The target is enamine/imine deaminase.

Target sequence: MPVSRIKPVHSDDAPKAIGPYSQAVSAGDFTFVSGQIGMDPRTGNIVEGGIREQTAQVLNNLRAILVTAGLSTKDVVKAEVYLSDMNDFAVMNEVYAASFSGDTKPARAAVQVARLPRDVLVEISCIAYRGK

Starting binder sequence: RLSPRASRAAYRRLRELAEEASERNRGSDEGRVRIFALSDDVFLVTYGKSGDYAILDAEEAEALLRALIAR

The predicted pose of the binder on its target:
């Protein structure tokens, strides 16, 4: 019998969880990563700049969490992108594409939402799969 | 192509160079230099006040950052 099938993941190189959630949770071969915003974990502030910088910081945070779980962006199978303004899609997508440049791209949804935490421009969550 | 360990070491070095480049911009209108790791092998450098940026591998990013320091 497995000892535990659900394990929390924590990285000091990504923003700390400040509420009733984990940065990520591994369940079997899947790792579910909480939505990341463009917060610099070293300062606790949203990175200066616009959608390009915020998307880059989001991806940096996602990567830090994945690496702590022994994974990489190549292991991501699903990404969900939340934008405050769909007009930011092209710039977001340029940075996003650089993160997921492998042979098989993650499944994805990208949607505009009414409001994001801290009034950020972008939030991204993802699911990674360890079995290859 | 970087292993995960090599990628982490490269990112730490690139961050140090970006901090140094930013210090060299102190007292000018150039703005901060930032680096972000987008994957194990791909980095975004932002520099200059007008939104200059480049998406680069580790070797290219180091070369750019050293050029910015040398000004």
């Amino acid at each position: 019998m497995p000892v535990s099938r659900i394990k929390p993941v924590h990285s000091d190189d990504a923003p700390k969880a400040i509420g009733p959630y984990s940065q990520a949770v591994s369940a079997g071969d899947f790792t579910f990563v909480s939505g990341q915003i463009g917060m610099d974990p070293r300062t606790g502030n949203i990175v200066e700049g616009g959608i390009r910088e915020q998307t880059a910081q989001v991806l940096n945070n996602l990567r830090a969490i994945l690496v702590t779980a022994g994974l990489s962006t190549k292991d991501v199978v699903k990404a969900e992108v939340y934008l405050s303004d769909m007009n930011d899609f092209a710039v977001m997508n340029e940075v996003y594409a650089a993160s997921f440049s492998g042979d098989t791209k993650p499944a994805r949804a990208a949607v505009q939402v009414a409001r994001l935490p801290r009034d950020v421009l972008v939030e991204i969550s993802c699911i990674a799969y360890r079995g290859k | 192509r970087l292993s995960p360990r090599a990628s982490r070491a490269a990112y730490r070095r690139l961050r140090e160079l970006a901090e140094e480049a930013s210090e060299r911009n102190r007292g000018s209108d150039e703005g901060r230099v930032r680096i972000f790791a987008l994957s194990d092998d791909v980095f975004l450098v932002t520099y200059g006040k007008s939104g200059d940026y480049a998406i680069l591998d580790a070797e290219e990013a180091e070369a750019l950052l050293r050029a910015l320091i040398a000004r």

All structures and binding effects described here come from computational prediction, and none has been measured.

## Variant 1

What do Arg8Pro and Gly51Ala do to the starting binder, our first template?

Prediction: The modelled interaction gets weaker. Both original residues only graze the target, but binder Ser7 loses its hydrogen bond to target Arg63. Proline may disturb the first helix, although its effect cannot be separated from that of Ala51.

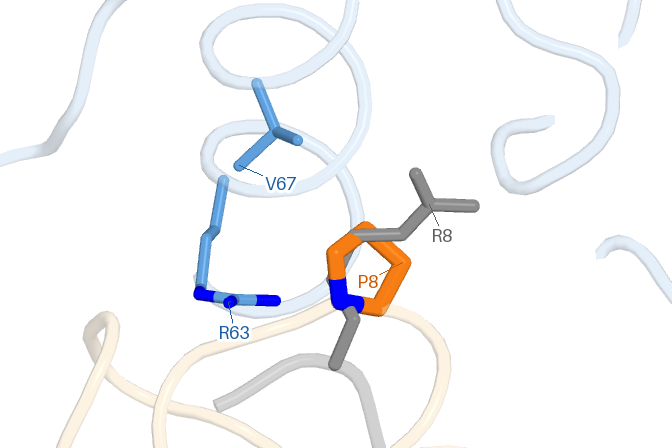
Arg8Pro near target Arg63 and Val67, with the old side chain gray, the new one orange and target residues blue. Each close-up shows one of several predicted models, with close polar atoms joined by dashes; some don't hold up in repeat predictions, and the text doesn't count them.

## Variant 2

How does the binder respond to Phe36Asn and Ile55Phe?

Prediction: The pair is predicted to boost binding and becomes the template. On the first strand, Phe36 rested against target Ala56 and Gln57; Asn36 keeps the Ala56 contact and hydrogen-bonds to target Gln57 and Asn60. On the third strand, Phe55 extends the old contact with target Ala98 to Glu94 and Val95. Better polar pairing and broader packing may both contribute.

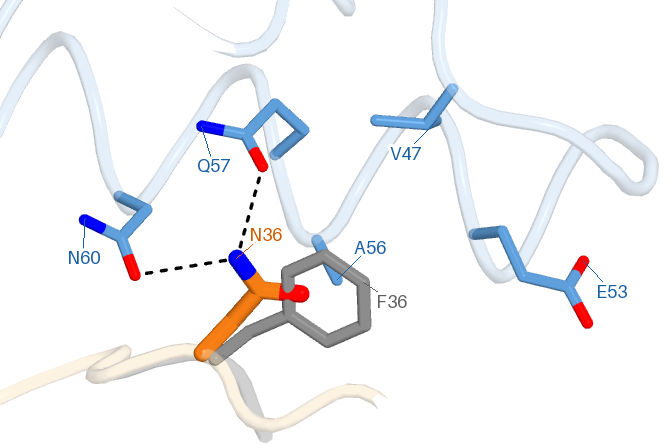
Phe36Asn with target Val47, Glu53, Ala56, Gln57 and Asn60.

## Variant 3

What happens with Leu44Phe on the second strand?

Prediction: It scores level with the template and is not kept. The ring packs against target Arg52 and Ala56 instead of Val95, apparently an even trade.

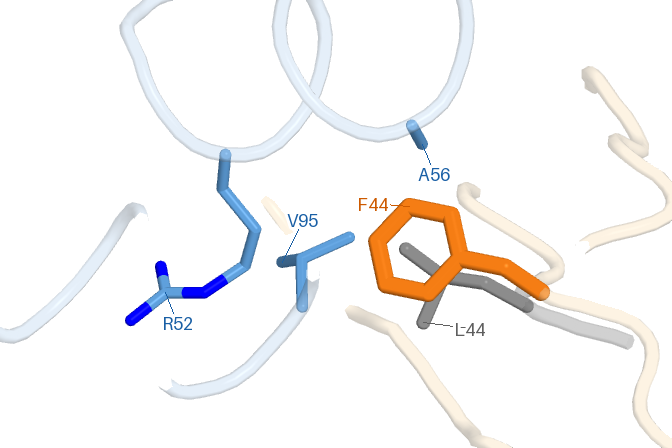
Leu44Phe with target Arg52, Ala56 and Val95.

## Variant 4

What about Val42Pro on the same strand?

Prediction: This scores far below the template, with no reliable binding arrangement. Val42 only brushed target Ala98, so lost contact explains little. Proline lacks a backbone amide hydrogen and may disrupt the binder's sheet.

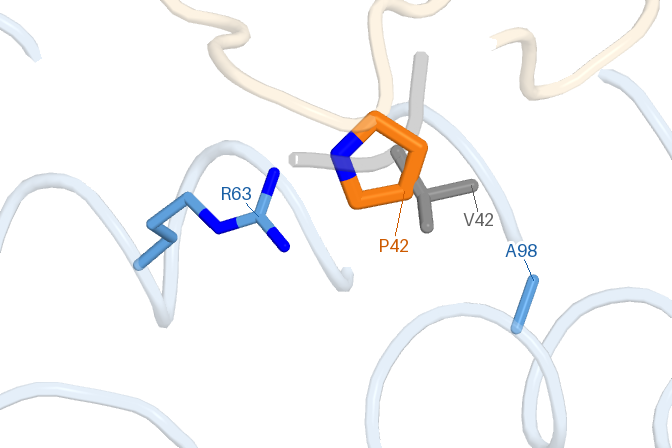
Val42Pro with target Arg63 and Ala98.

## Variant 5

How do Leu38Tyr and Val42Ala fare together?

Prediction: They are predicted to diminish binding sharply, leaving the binder's placement uncertain. Leu38 nestled among target Ala56, Leu59, Val95, Ala98 and Ser99. Tyrosine may be too bulky there, or Ala42 may support the sheet poorly.

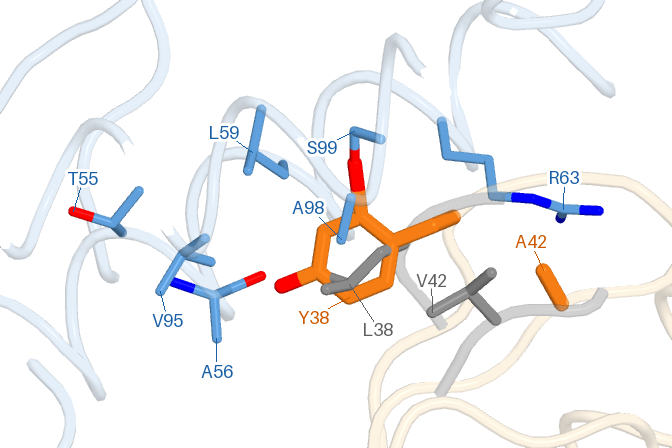
Leu38Tyr and Val42Ala with target Thr55, Ala56, Leu59, Arg63, Val95, Ala98 and Ser99.

## Variant 6

What follows from Arg15Gln and Ala37Ile?

Prediction: The pair is predicted to be harmless, but the template stays. Gln15 removes a positive charge beside target Arg42, along with most of the packing there. Like alanine, Ile37 touches target Arg63 and hydrogen-bonds to target Asn60 through its backbone, a bond that needs no particular side chain.

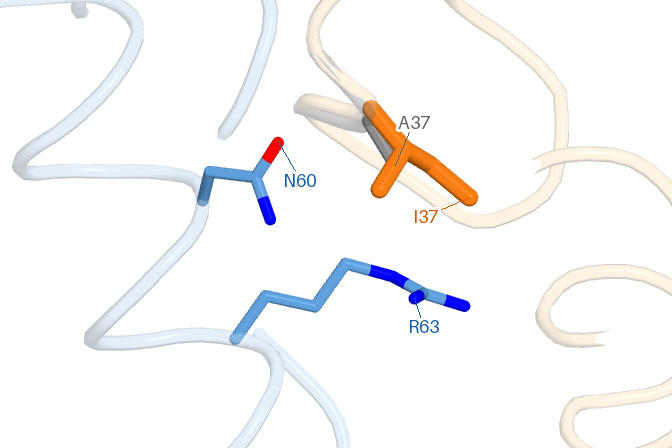
Ala37Ile with target Asn60 and Arg63.

## Variant 7

What does Asn36Leu do?

Prediction: The modelled interaction weakens, so Asn36 stays. Leucine is similar in size and packs against target Ala56, Gln57 and Asn60, but its side chain cannot hydrogen-bond. This suggests that the target's amides prefer a polar partner.

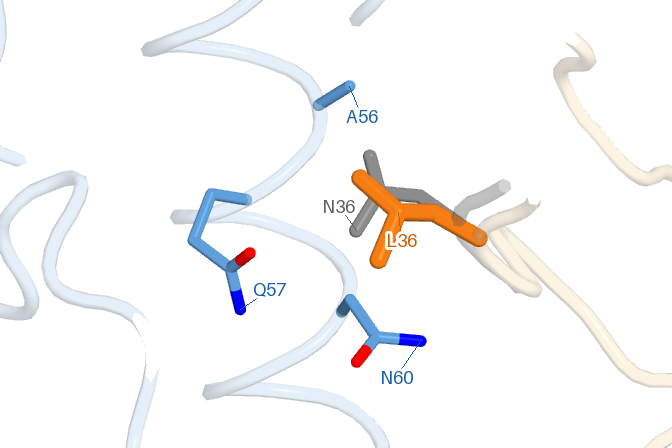
Asn36Leu with target Ala56, Gln57 and Asn60.

## Variant 8

How do Arg34Leu, Ala37Gln and Thr46His compare with the template?

Prediction: They score about the same and are set aside. Leu34 gives up a salt bridge to target Asp40 and rests on target Glu53. Gln37 adds a hydrogen bond to target Arg63, and His46 reaches target Arg52 as well as Glu53, while binder Tyr53 loses hold of target Glu94. Gains and losses may cancel.

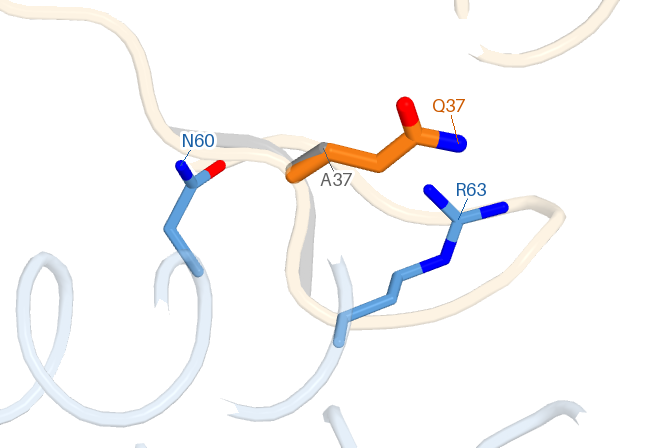
Ala37Gln with target Asn60 and Arg63.

## Variant 9

What comes of Arg15Asn, Ile35Leu and Leu44Met?

Prediction: Modelled binding is essentially unchanged, as is the template. Asn15 loses most contact with target Arg42, and position 35 still only skims target Asn60. Met44 shifts from target Val95 to Arg52 and Ala56, as phenylalanine did, suggesting room for various large hydrophobic side chains.

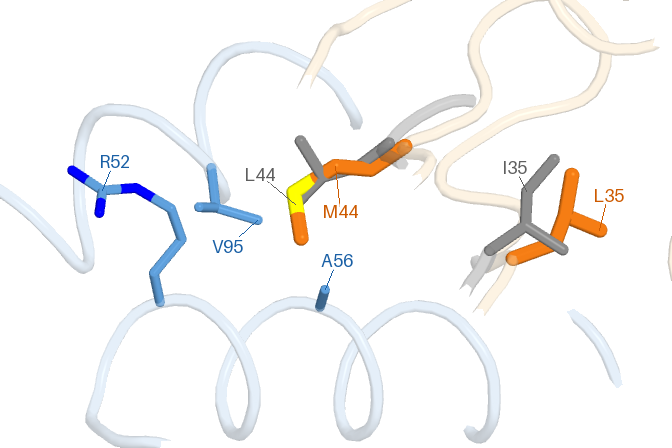
Leu44Met and Ile35Leu with target Arg52, Ala56 and Val95.

## Variant 10

What is the effect of Ser7Arg, Leu38Met and Leu44Ala?

Prediction: The combination is predicted to be very harmful, and no dependable complex emerges. Ser7 hydrogen-bonded to target Arg63, which arginine could repel. Both leucines packed on target Val95, and flexible methionine and small alanine may fill that region poorly. Any of these could be responsible.

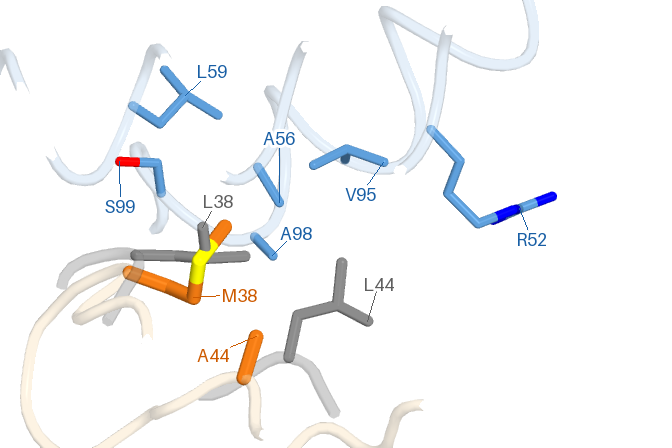
Leu38Met and Leu44Ala with target Arg52, Ala56, Leu59, Val95, Ala98 and Ser99.

## Variant 11

Where do Tyr11Leu, Arg15Glu and Arg34Val lead?

Prediction: The variant scores far below the template and has no trustworthy docked position. The replacements remove the groups that bonded to target Asn60 (Tyr11) and Asp40 (Arg34), and reverse the charge beside target Arg42. Earlier replacements at 15 and 34 were tolerated, making Tyr11Leu a suspect, though it is never tested alone.

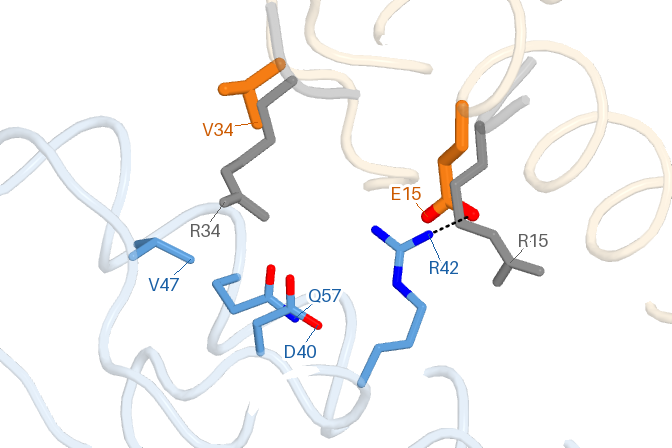
Arg34Val and Arg15Glu with target Asp40, Arg42, Val47 and Gln57.

## Variant 12

What does Gly48Pro do in a binder loop?

Prediction: The modelled interaction gets stronger, and this becomes the template. Glycine made no lasting contact, whereas proline packs against target Glu48 and may stiffen the loop. Elsewhere, binder Arg8 gains a salt bridge to target Asp13, and binder Arg34 a hydrogen bond to target Gln57.

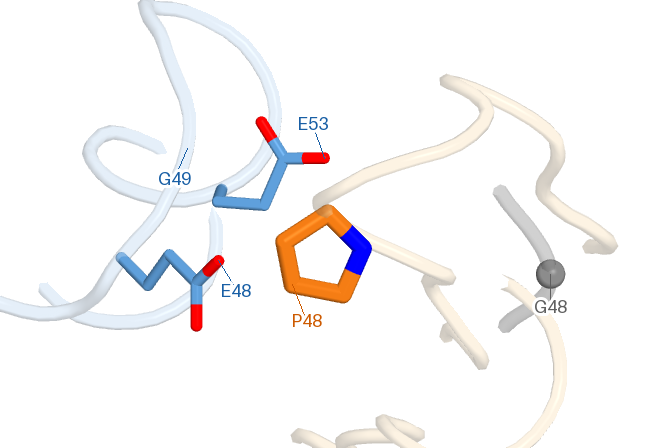
Gly48Pro, with the old binder laid onto the new pose, beside target Glu48, Gly49 and Glu53.

## Variant 13

How does the template take Arg34Gln and Ala58Val?

Prediction: The effect on modelled binding is neutral, and neither is kept. Gln34 trades contacts with target Asp40, Val47 and Gln57 for a hydrogen bond to the backbone of target Glu48, so the salt bridge again seems dispensable. Position 58, in the second helix, has no steady target contact either way.

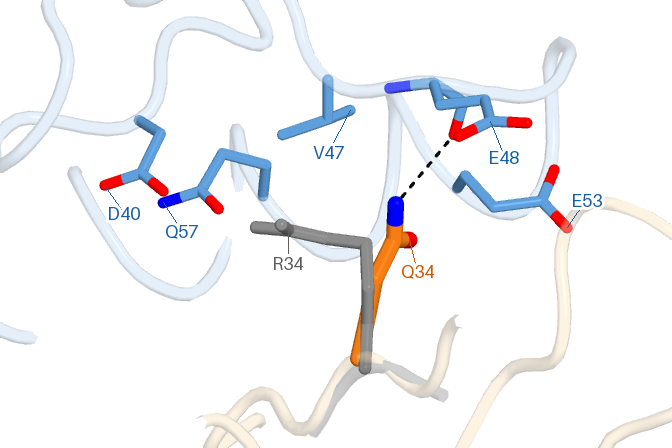
Arg34Gln with target Asp40, Val47, Glu48, Glu53 and Gln57.

## Variant 14

What results from Arg8Gln, Arg32Ser and Ser39Asn?

Prediction: Together they are predicted to be helpful and form the new template. Gln8 swaps a salt bridge to target Asp13 for hydrogen bonds to target Asp13 and Arg63. Ser32 loses the salt bridge to target Glu48. Asn39 retains the backbone bond to target Arg63, adds a hydrogen bond to the backbone of target Ala98, and packs on target Ser99. The added bonds may outweigh the lost charge pairs, but no replacement is tested alone.

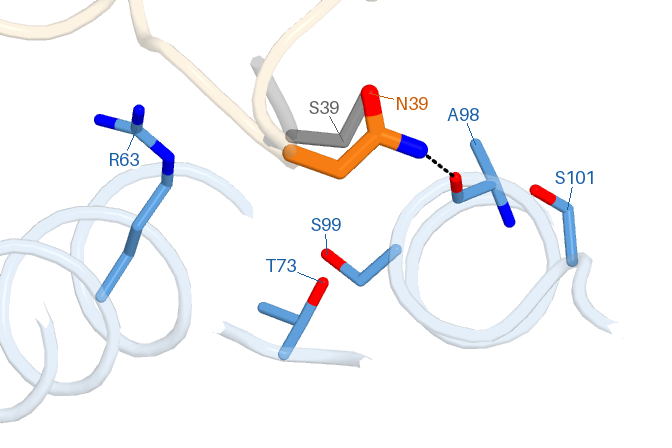
Ser39Asn with target Arg63, Thr73, Ala98, Ser99 and Ser101.

## Variant 15

What happens with Glu19Asp in the first helix?

Prediction: It scores on a par with the template, which stays. The shorter acid still forms a salt bridge with target Arg42, so length seems to matter little.

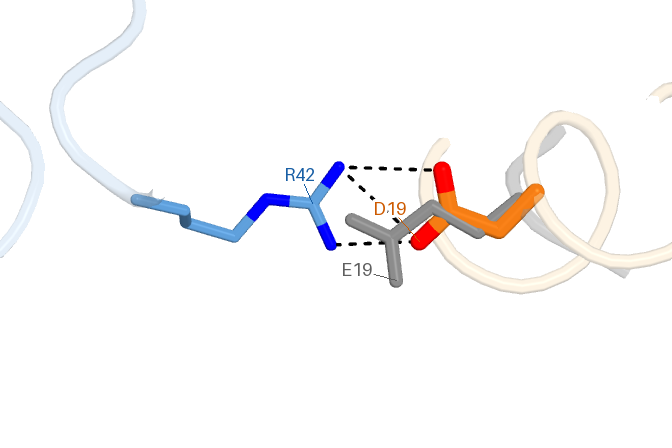
Glu19Asp with target Arg42.

## Variant 16

What does Glu16Lys do in that helix?

Prediction: It is predicted to leave binding much the same and is not adopted. Glu16 formed a salt bridge with target Arg42, while lysine finds no steady partner. Binder Glu19 may be enough to pair with that arginine.

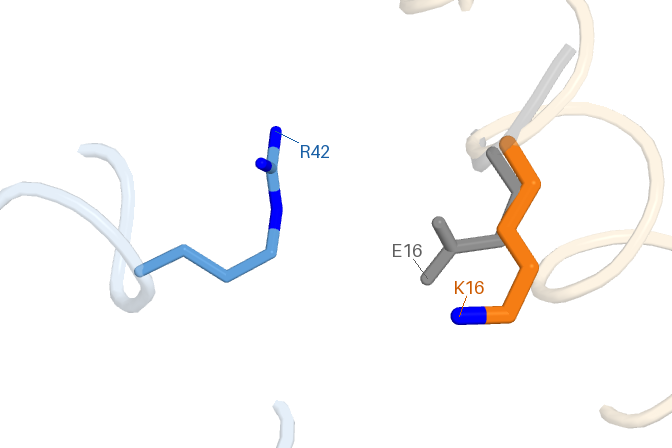
Glu16Lys with target Arg42.

## What the predictions favor

The best design is variant 14, carrying Arg8Gln, Arg32Ser, Phe36Asn, Ser39Asn, Gly48Pro and Ile55Phe. It scores far above the starting binder, and its interface is modelled with confidence.

Final binder sequence: RLSPRASQAAYRRLRELAEEASERNRGSDEGSVRINALNDDVFLVTYPKSGDYAFLDAEEAEALLRALIAR

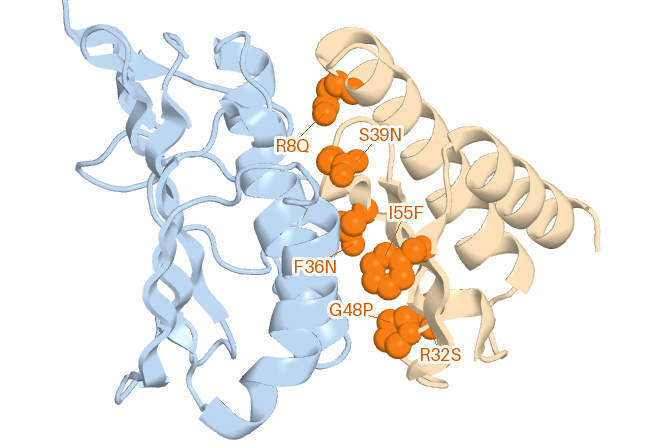
The final complex, with the target pale blue, the binder pale orange and side chains that differ from the start as orange spheres.

The predictions favor hydrophobic packing around target Val95, supplied by binder Leu38, Phe55 and a sizeable side chain at 44. Around it they favor hydrogen bonding: binder Asn36 with target Gln57 and Asn60, binder Tyr11 with target Asn60, and binder Ser7, Gln8 and Asn39 with target Arg63, which also pairs with binder Asp40. Proline suits loop position 48. Asn36 and Pro48 have support from single replacements, while the rest is inferred from combinations and contacts.

Binder positions 15, 16, 19, 34 and 37 appear more forgiving. The predictions argue against proline at strand position 42 and leucine at 36, and suggest caution in replacing Leu38 or Tyr11, or in shrinking Leu44.